A lysine stands out among the leucines and valines of one helix on our target, a Roadblock/LAMTOR2 domain-containing protein from Candidatus Thorarchaeota. That helix, with neighboring strands and loops, is the site for a nanobody. Every structure and binding outcome here is predicted, and none is measured.

The target: MDATIDNEWRMLYANNPKIQAFAVLKDGEVIWVTENFHGLVDSASDLAEATTSMREKIEINSVAYKRVASSPETLIATADNNQGHLLMALVEGSIWVVAWATHDSIPELTVLDLSKTAVQLIHRL

The starting nanobody: QVQLQESGGGLVQAGGSLRLSCAASGSLGRIYIMGWYRQAPGKQREFVAISYGSATFYAGSVKGRFTISRDNAKNTVYLQMNSLEPEDTAVYYCNVFTRGGDYWGQGTQVTVSA

The two are predicted to dock like this:
Amino acid sequence: MDATIDNEWRMLYANNPKIQAFAVLKDGEVIWVTENFHGLVDSASDLAEATTSMREKIEINSVAYKRVASSPETLIATADNNQGHLLMALVEGSIWVVAWATHDSIPELTVLDLSKTAVQLIHRL
Amino acid sequence: QVQLQESGGGLVQAGGSLRLSCAASGSLGRIYIMGWYRQAPGKQREFVAISYGSATFYAGSVKGRFTISRDNAKNTVYLQMNSLEPEDTAVYYCNVFTRGGDYWGQGTQVTVSA
Repeated sequence: MDATIDNEWRMLYANNPKIQAFAVLKDGEVIWVTENFHGLVDSASDLAEATTSMREKIEINSVAYKRVASSPETLIATADNNQGHLLMALVEGSIWVVAWATHDSIPELTVLDLSKTAVQLIHRL
Repeated sequence: QVQLQESGGGLVQAGGSLRLSCAASGSLGRIYIMGWYRQAPGKQREFVAISYGSATFYAGSVKGRFTISRDNAKNTVYLQMNSLEPEDTAVYYCNVFTRGGDYWGQGTQVTVSA
């Protein structure tokens, strides 16, 4: 499981290096996370709820991200002051991949790349 | 193994409309990404519109003019192209991305005359 996730993260980063942090959530809990994204652990349940709620803001490591777009399968939230984008894509059931990307990334293309990673993880977690 | 059948391309005057279709068959699995890319002469293939579940994503240059839709019962994706411009002239490729592979259609020519 961890080696499978690590391999998919490495491929995602190689394809889109503007994505600089990555995590996997299951049942509202972090089951895998890059070293630079451990602050996500305290926010994991809020992130899981954000996929089904009308919550406008999501906070991670004292950075507020404003919801820009969401669907049952994806979420895009963007922070002010060039503090980046938070992106989520559904793997299956309660399993989500979460990424942080630099402010100069294009959110729609970034969440597409993340969604391809989500598809690769189906039935492997 | 996935097979793709594209249709709907052609010649149209600027301001006109076309609708592309792509039917997928074979081993798709339960969750897959479908959509459209395009390639103009002398340019690299570029993203146009993608569907993942109920989520849709559009390139900035087509947003508001193009609409992707999906019929999951038929494993078919559609691209409604309105307000076409000469800059939309390209070969349009259907794409299906699954855990088992990344599949491409043969391409269909869309030509928009001034």

Numbering runs sequentially along each chain, with no antibody scheme. All replacements are in the binder, and each design is built on and compared with the best design so far.

The first design is Y32R+I33L+Y52F+R99A. In the binder's CDR1, Tyr32 has no steady contact, while Ile33 rests on the target's helix at Leu112, Ser115, Lys116 and Val119. CDR2's Tyr52 meets target Glu73, Thr74, Ser115 and Val119 and hydrogen-bonds to the Leu90 backbone. CDR3's Arg99 reaches target Val119 and Ile122.

Computed binding goes up, and all four replacements are kept. Binder Leu33 and Phe52 hold similar patches but leave Val119, and Ala99 makes little contact. The new Arg32 hydrogen-bonds to the target's backbone at Leu90 and Val91, a plausible source of the gain, though the effects cannot be separated.

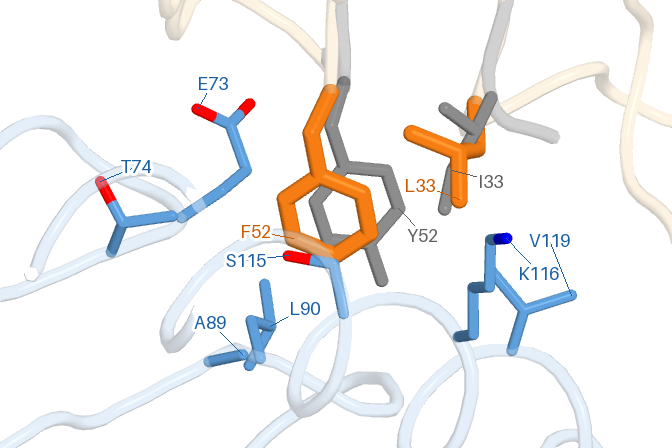
Y52F and I33L near target Glu73, Thr74, Ser115 and Lys116, with old side chains gray, new ones orange and target residues blue. Here and below, any dashes link polar atoms that lie close in one sampled model; the discussion ignores those that don't recur across predictions.

Next comes F57Y+A99R. The binder's Phe57, in CDR2, lies against target Thr74, Ile76, Glu108 and Val111, while Ala99 only grazes Val119 and Gln120. Computed binding rises again, making this the best design so far. Tyr57 keeps the ring's contacts and adds a hydrogen bond to the target's Thr74. The restored Arg99 reaches target Gln120 and Arg124 and bonds to the Ile122 backbone. Either could help.

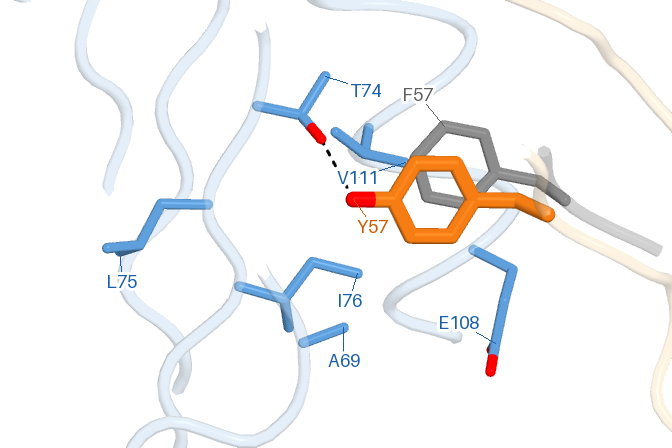
F57Y among target Thr74, Ile76, Glu108 and Val111.

F97D replaces a CDR3 ring that covers the target's Lys116, Val119 and Gln120. Computed binding drops sharply. Binder Asp97 and Asp102 both form salt bridges with Lys116, but the ring's packing is gone. Exposed charge pairs compete with water and probably cannot repay that loss.

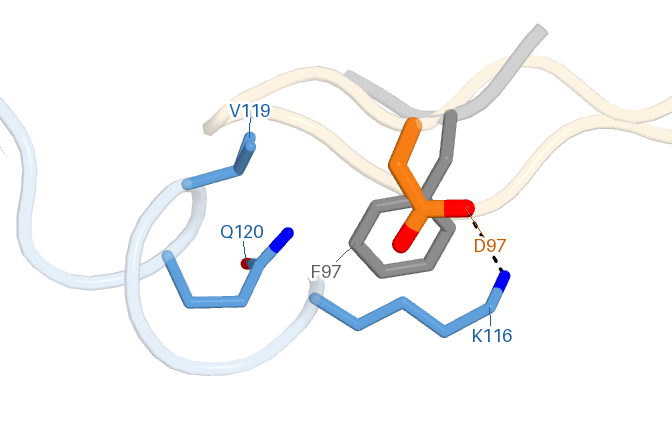
F97D beside target Lys116, Val119 and Gln120.

In L33Y+F52L, the outgoing leucine touches target Leu112, Ser115 and Lys116, and the outgoing phenylalanine touches Glu73, Thr74 and Ser115. The result is a large fall in computed binding. Binder Tyr33 retains only Leu112, and Leu52 trades Glu73 for Val111 and Leu112. Binder Tyr57 and Arg99 also lose contacts, suggesting a disturbed fit across the site.

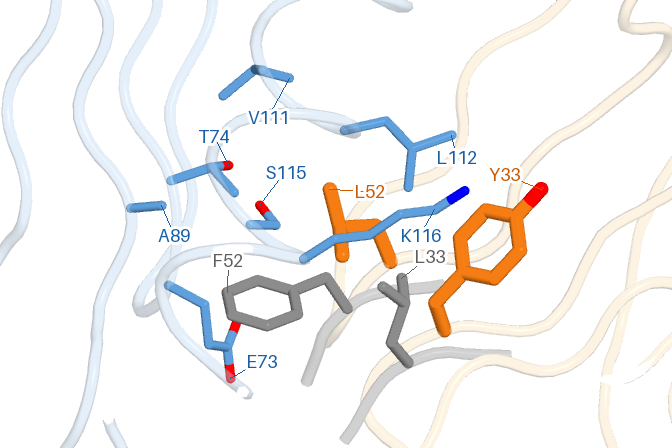
F52L and L33Y near target Glu73, Thr74, Leu112 and Ser115.

Y57F+Y58L changes two CDR2 tyrosines, the first bonded to target Thr74 and the second just brushing Glu108. Computed binding goes down. Binder Phe57 packs as before but cannot make the hydrogen bond, while Leu58 stays peripheral. The missing hydroxyl is the likelier cause, although it is not tested alone.

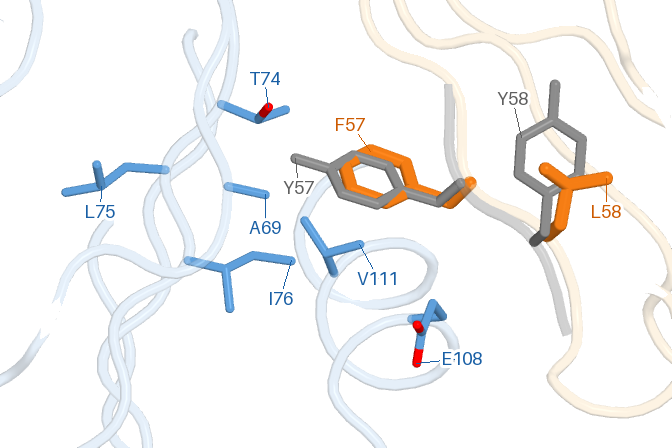
Y57F and Y58L near target Thr74, Ile76 and Glu108.

T98Q+R99Y moves to CDR3, where Thr98 scarcely meets the target and Arg99 bonds to the target's Ile122 backbone. This lowers computed binding. Binder Gln98 remains marginal, and Tyr99 still lies against target Gln120 and Arg124 but lacks the backbone bond, which may account for the decline.

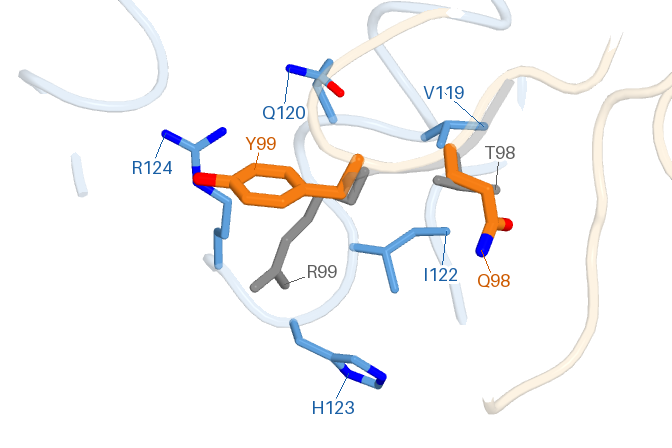
R99Y and T98Q beside target Gln120, Ile122 and Arg124.

Y57R+R99Y replaces the binder's hydrogen-bond partners for target Thr74 and Ile122 together. Computed binding falls steeply, and the nanobody has no reliable predicted position. There are no new contacts to interpret, but arginine may be a poor substitute for a ring beside the target's nonpolar Ile76 and Val111.

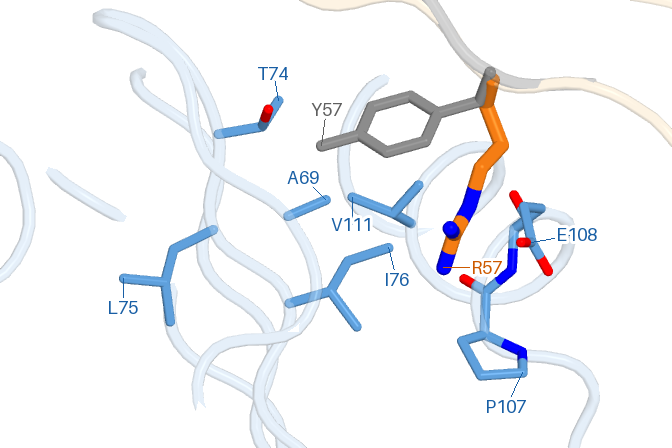
Y57R, laid onto the earlier design's pose, near target Thr74, Ile76 and Glu108.

G53Q+R99I pairs a CDR2 glycine at the fringe of target Glu73 with the arginine that reaches Gln120, Ile122 and Arg124. Down goes computed binding, by a wide margin. Binder Gln53 contacts Glu73, and Ile99 contacts Val119 and Ile122 without a hydrogen bond. Binder Arg32 also loses its bond to target Leu90, so the added packing may come at the expense of two backbone anchors.

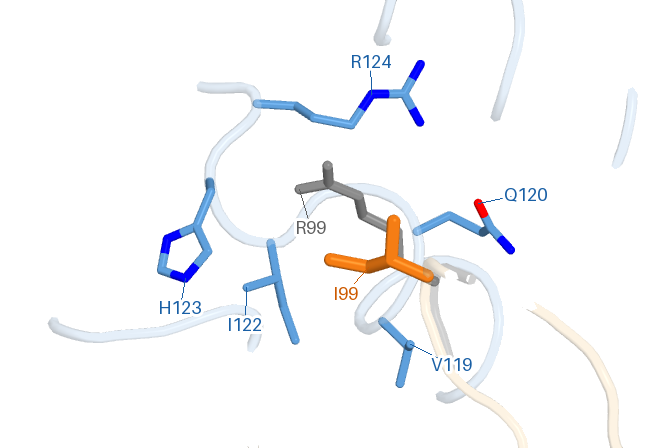
R99I beside target Val119, Ile122 and Arg124.

T98F puts a ring where the binder's threonine only skims target Val119 and Gln120. Computed binding declines. Phe98 hardly touches the target either, and although binder Gly100 and Asp102 gain polar contacts, nothing in the contacts clearly explains the loss.

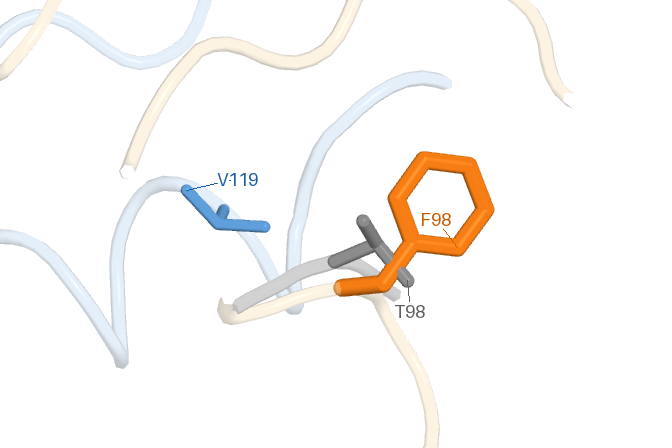
T98F near target Val119.

F52L+R99G exchanges the ring against target Glu73, Thr74 and Ser115, along with the arginine bonded to Ile122. Computed binding ends up far lower. Binder Leu52 touches only Thr74 and Leu112, while Gly99 makes just a backbone bond to Gln120. Both smaller residues probably leave too much target surface uncovered.

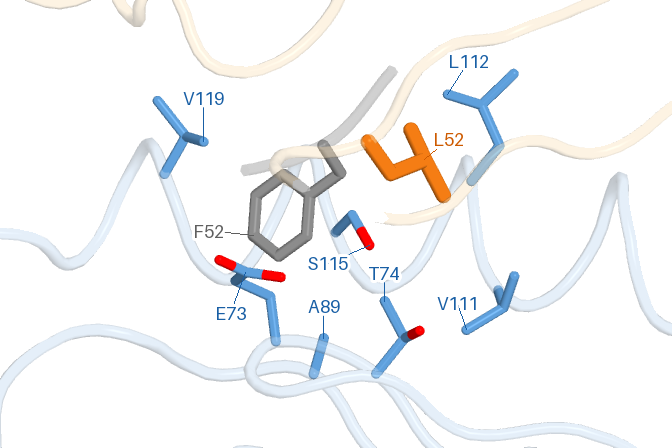
F52L among target Glu73, Thr74, Leu112 and Ser115.

G29S+F97Y alters a CDR1 glycine with no steady contact and the ring over target Lys116, Val119 and Gln120. Computed binding goes up, and both replacements carry forward. Binder Tyr97 still covers Lys116 and Val119 and now hydrogen-bonds to Gln120, while Leu33 picks up Val119. Since Ser29 stays off the target, the new hydroxyl at 97 is the likelier contributor.

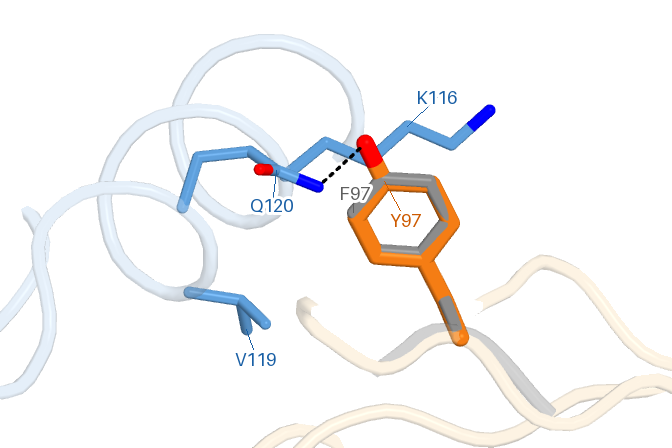
F97Y beside target Lys116, Val119 and Gln120.

I50M changes a CDR2 residue resting on the target's Leu112. With it, computed binding climbs, giving a new best design so far. Met50 touches the same leucine, while binder Tyr57 gains target Ala69 and framework Phe47 leaves Glu108. The flexible, unbranched methionine may let its neighbors settle more comfortably.

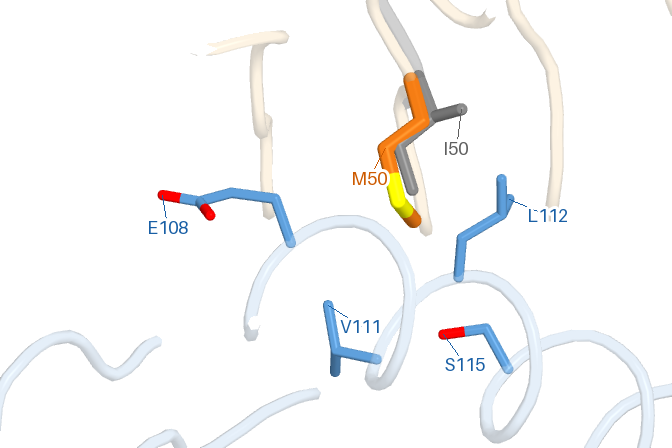
I50M near target Val111, Leu112 and Ser115.

F52L now appears alone, replacing the ring that spans target Glu73, Thr74 and Ser115. Computed binding goes down. Binder Leu52 gives up Glu73 for Leu112, and Leu33 loses both Leu112 and Val119. The flat ring seems to fill this space better while supporting CDR1's fit against the helix.

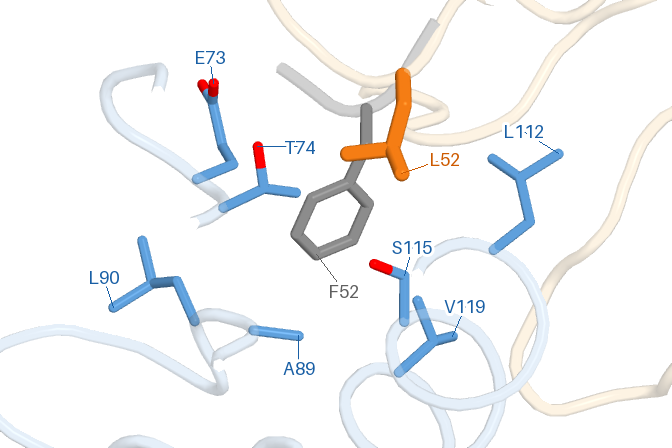
F52L near target Glu73, Thr74, Leu112 and Ser115.

A55S+Y57Q+Y97F+R99K spans two loops. Binder Ala55 and Tyr57 meet target Thr74, Tyr97 bonds to Gln120, and Arg99 stretches from Val119 to Arg124. Computed binding takes a large step down. Binder Ser55 adds hydrogen bonds to Ser71 and Thr74, but Gln57 loses Ala69, Thr74 and Ile76. Binder Phe97 loses its hydrogen bond, and Lys99 keeps the Ile122 bond with less packing. Those losses apparently outweigh the new bonds.

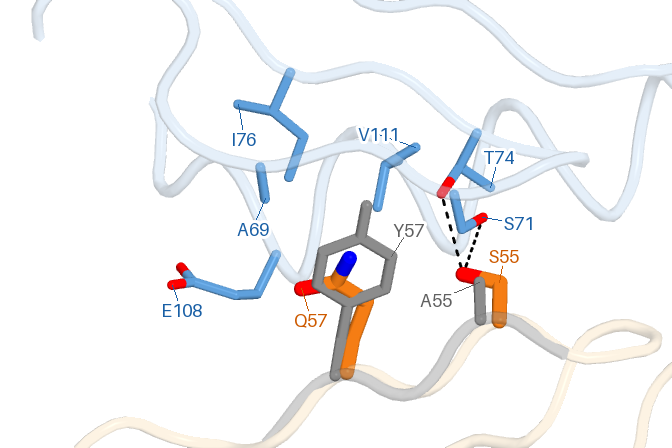
Y57Q and A55S near target Ser71, Thr74 and Ile76.

F52S+Y58A+Y97F+R99E replaces the ring beside target Glu73, a tyrosine grazing Glu108, and the residues bonded to Gln120 and Ile122. Computed binding plunges, with no dependable placement of the nanobody. Glutamate might seem a natural partner for the target's Arg124, but any benefit is impossible to see amid so many changes.

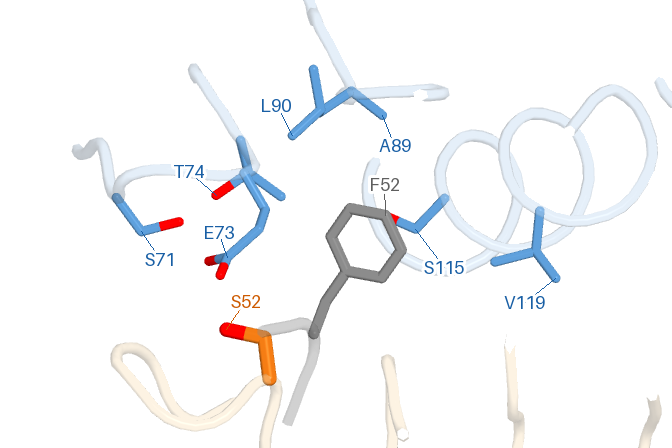
F52S near target Glu73, Thr74 and Ser115.

In R32T+L33F, the original arginine bonds to the target's Leu90 and Val91 backbone, and the leucine lies along the helix from Leu112 to Val119. Computed binding is much reduced. Binder Phe33 keeps the same partners, but Thr32 has no steady contact, probably being too short to reach. Binder Phe52 and Ala55 also slip off target Thr74, so the bulkier ring may share the blame.

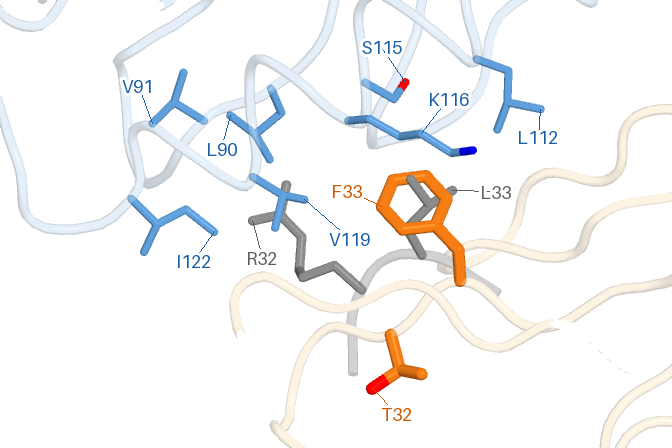
L33F and R32T near target Leu90, Val91, Leu112 and Val119.

G53I+A55G+Y58W+Y97K changes three CDR2 residues bordering target Glu73, Thr74 and Glu108, plus the tyrosine over Lys116. Computed binding drops a long way, and the prediction cannot place the binder with confidence. A lysine facing the target's Lys116 could be repelled, though the altered CDR2 may matter as much.

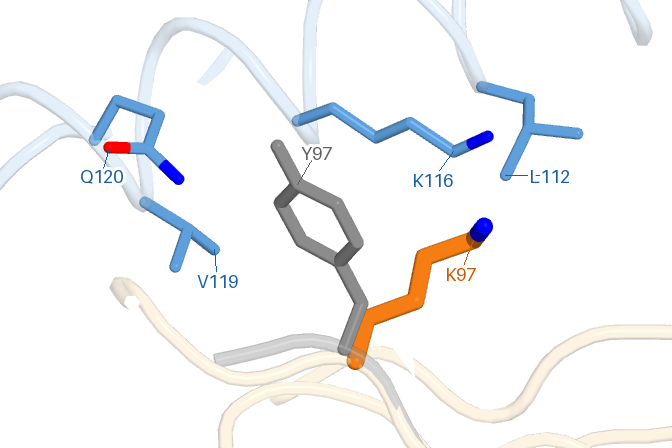
Y97K, laid onto the earlier design's pose, beside target Lys116, Val119 and Gln120.

R32M+F52K swaps out the arginine bonded to target Leu90 and Val91 and the ring against Glu73, Thr74 and Ser115. A steep fall in computed binding follows. Binder Met32, whose side chain cannot donate those hydrogen bonds, makes no steady contact. Lys52 forms a salt bridge with target Glu73, but binder Ser54 loses a hydrogen bond to that glutamate. Again, a charge pair seems unable to cover the losses.

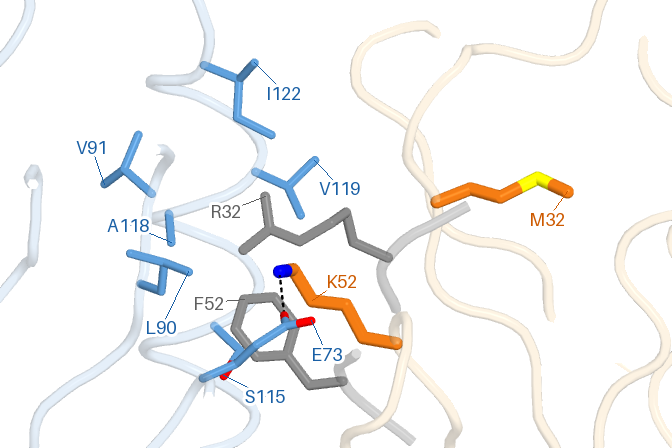
F52K and R32M near target Glu73, Leu90, Val91 and Val119.

R32Y+L33I+M50I+Y97F restores four starting residues, replacing those that meet the target's Leu90 and Val91 backbone, Leu112 and Gln120. Computed binding goes down heavily. Binder Tyr32 rests on Val119 and Ile122 without the backbone bonds, Ile33 loses Val119, Ile50 stays on Leu112, and Phe97 lacks the Gln120 bond. The four outgoing residues evidently help as a group, though their shares remain unknown.

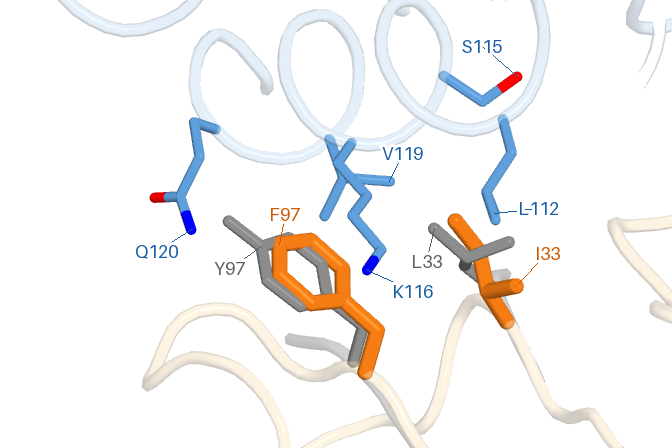
L33I and Y97F along target Leu112, Lys116, Val119 and Gln120.

The best design overall carries G29S+Y32R+I33L+I50M+Y52F+F57Y+F97Y. Its computed binding is far above the starting nanobody's, and its interface is predicted with confidence.

Its sequence: QVQLQESGGGLVQAGGSLRLSCAASGSLSRIRLMGWYRQAPGKQREFVAMSFGSATYYAGSVKGRFTISRDNAKNTVYLQMNSLEPEDTAVYYCNVYTRGGDYWGQGTQVTVSA

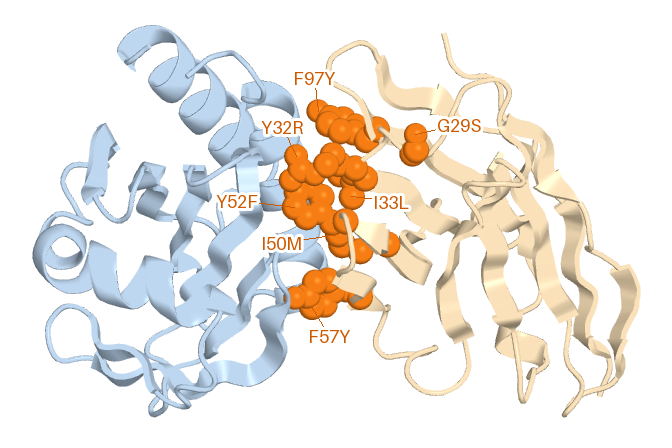
The final complex, with the target pale blue, the binder pale orange and side chains that differ from the start as orange spheres.

For this target, the predictions favor nonpolar cover along the helix with hydrogen bonds around its edges. Binder Leu33, Phe47 and Met50 gather on target Leu112. Aromatic rings suit three binder positions: phenylalanine at 52 between Glu73 and Ser115, tyrosine at 57 bonding to Thr74, and tyrosine at 97 covering Lys116 and Val119 while bonding to Gln120. Binder Ser54 supplies hydrogen bonds to Glu73. Arginines at binder positions 32 and 99 reach the target's backbone at Leu90, Val91 and Ile122, and Arg99 is favored despite the like charge of target Arg124 nearby.

The predictions discourage trading those rings for smaller or charged side chains, even when a salt bridge results, and adding bulk at binder position 98. Designs with a ring at 33 or without either arginine anchor generally fare worse too, though those replacements are only seen in combination with others.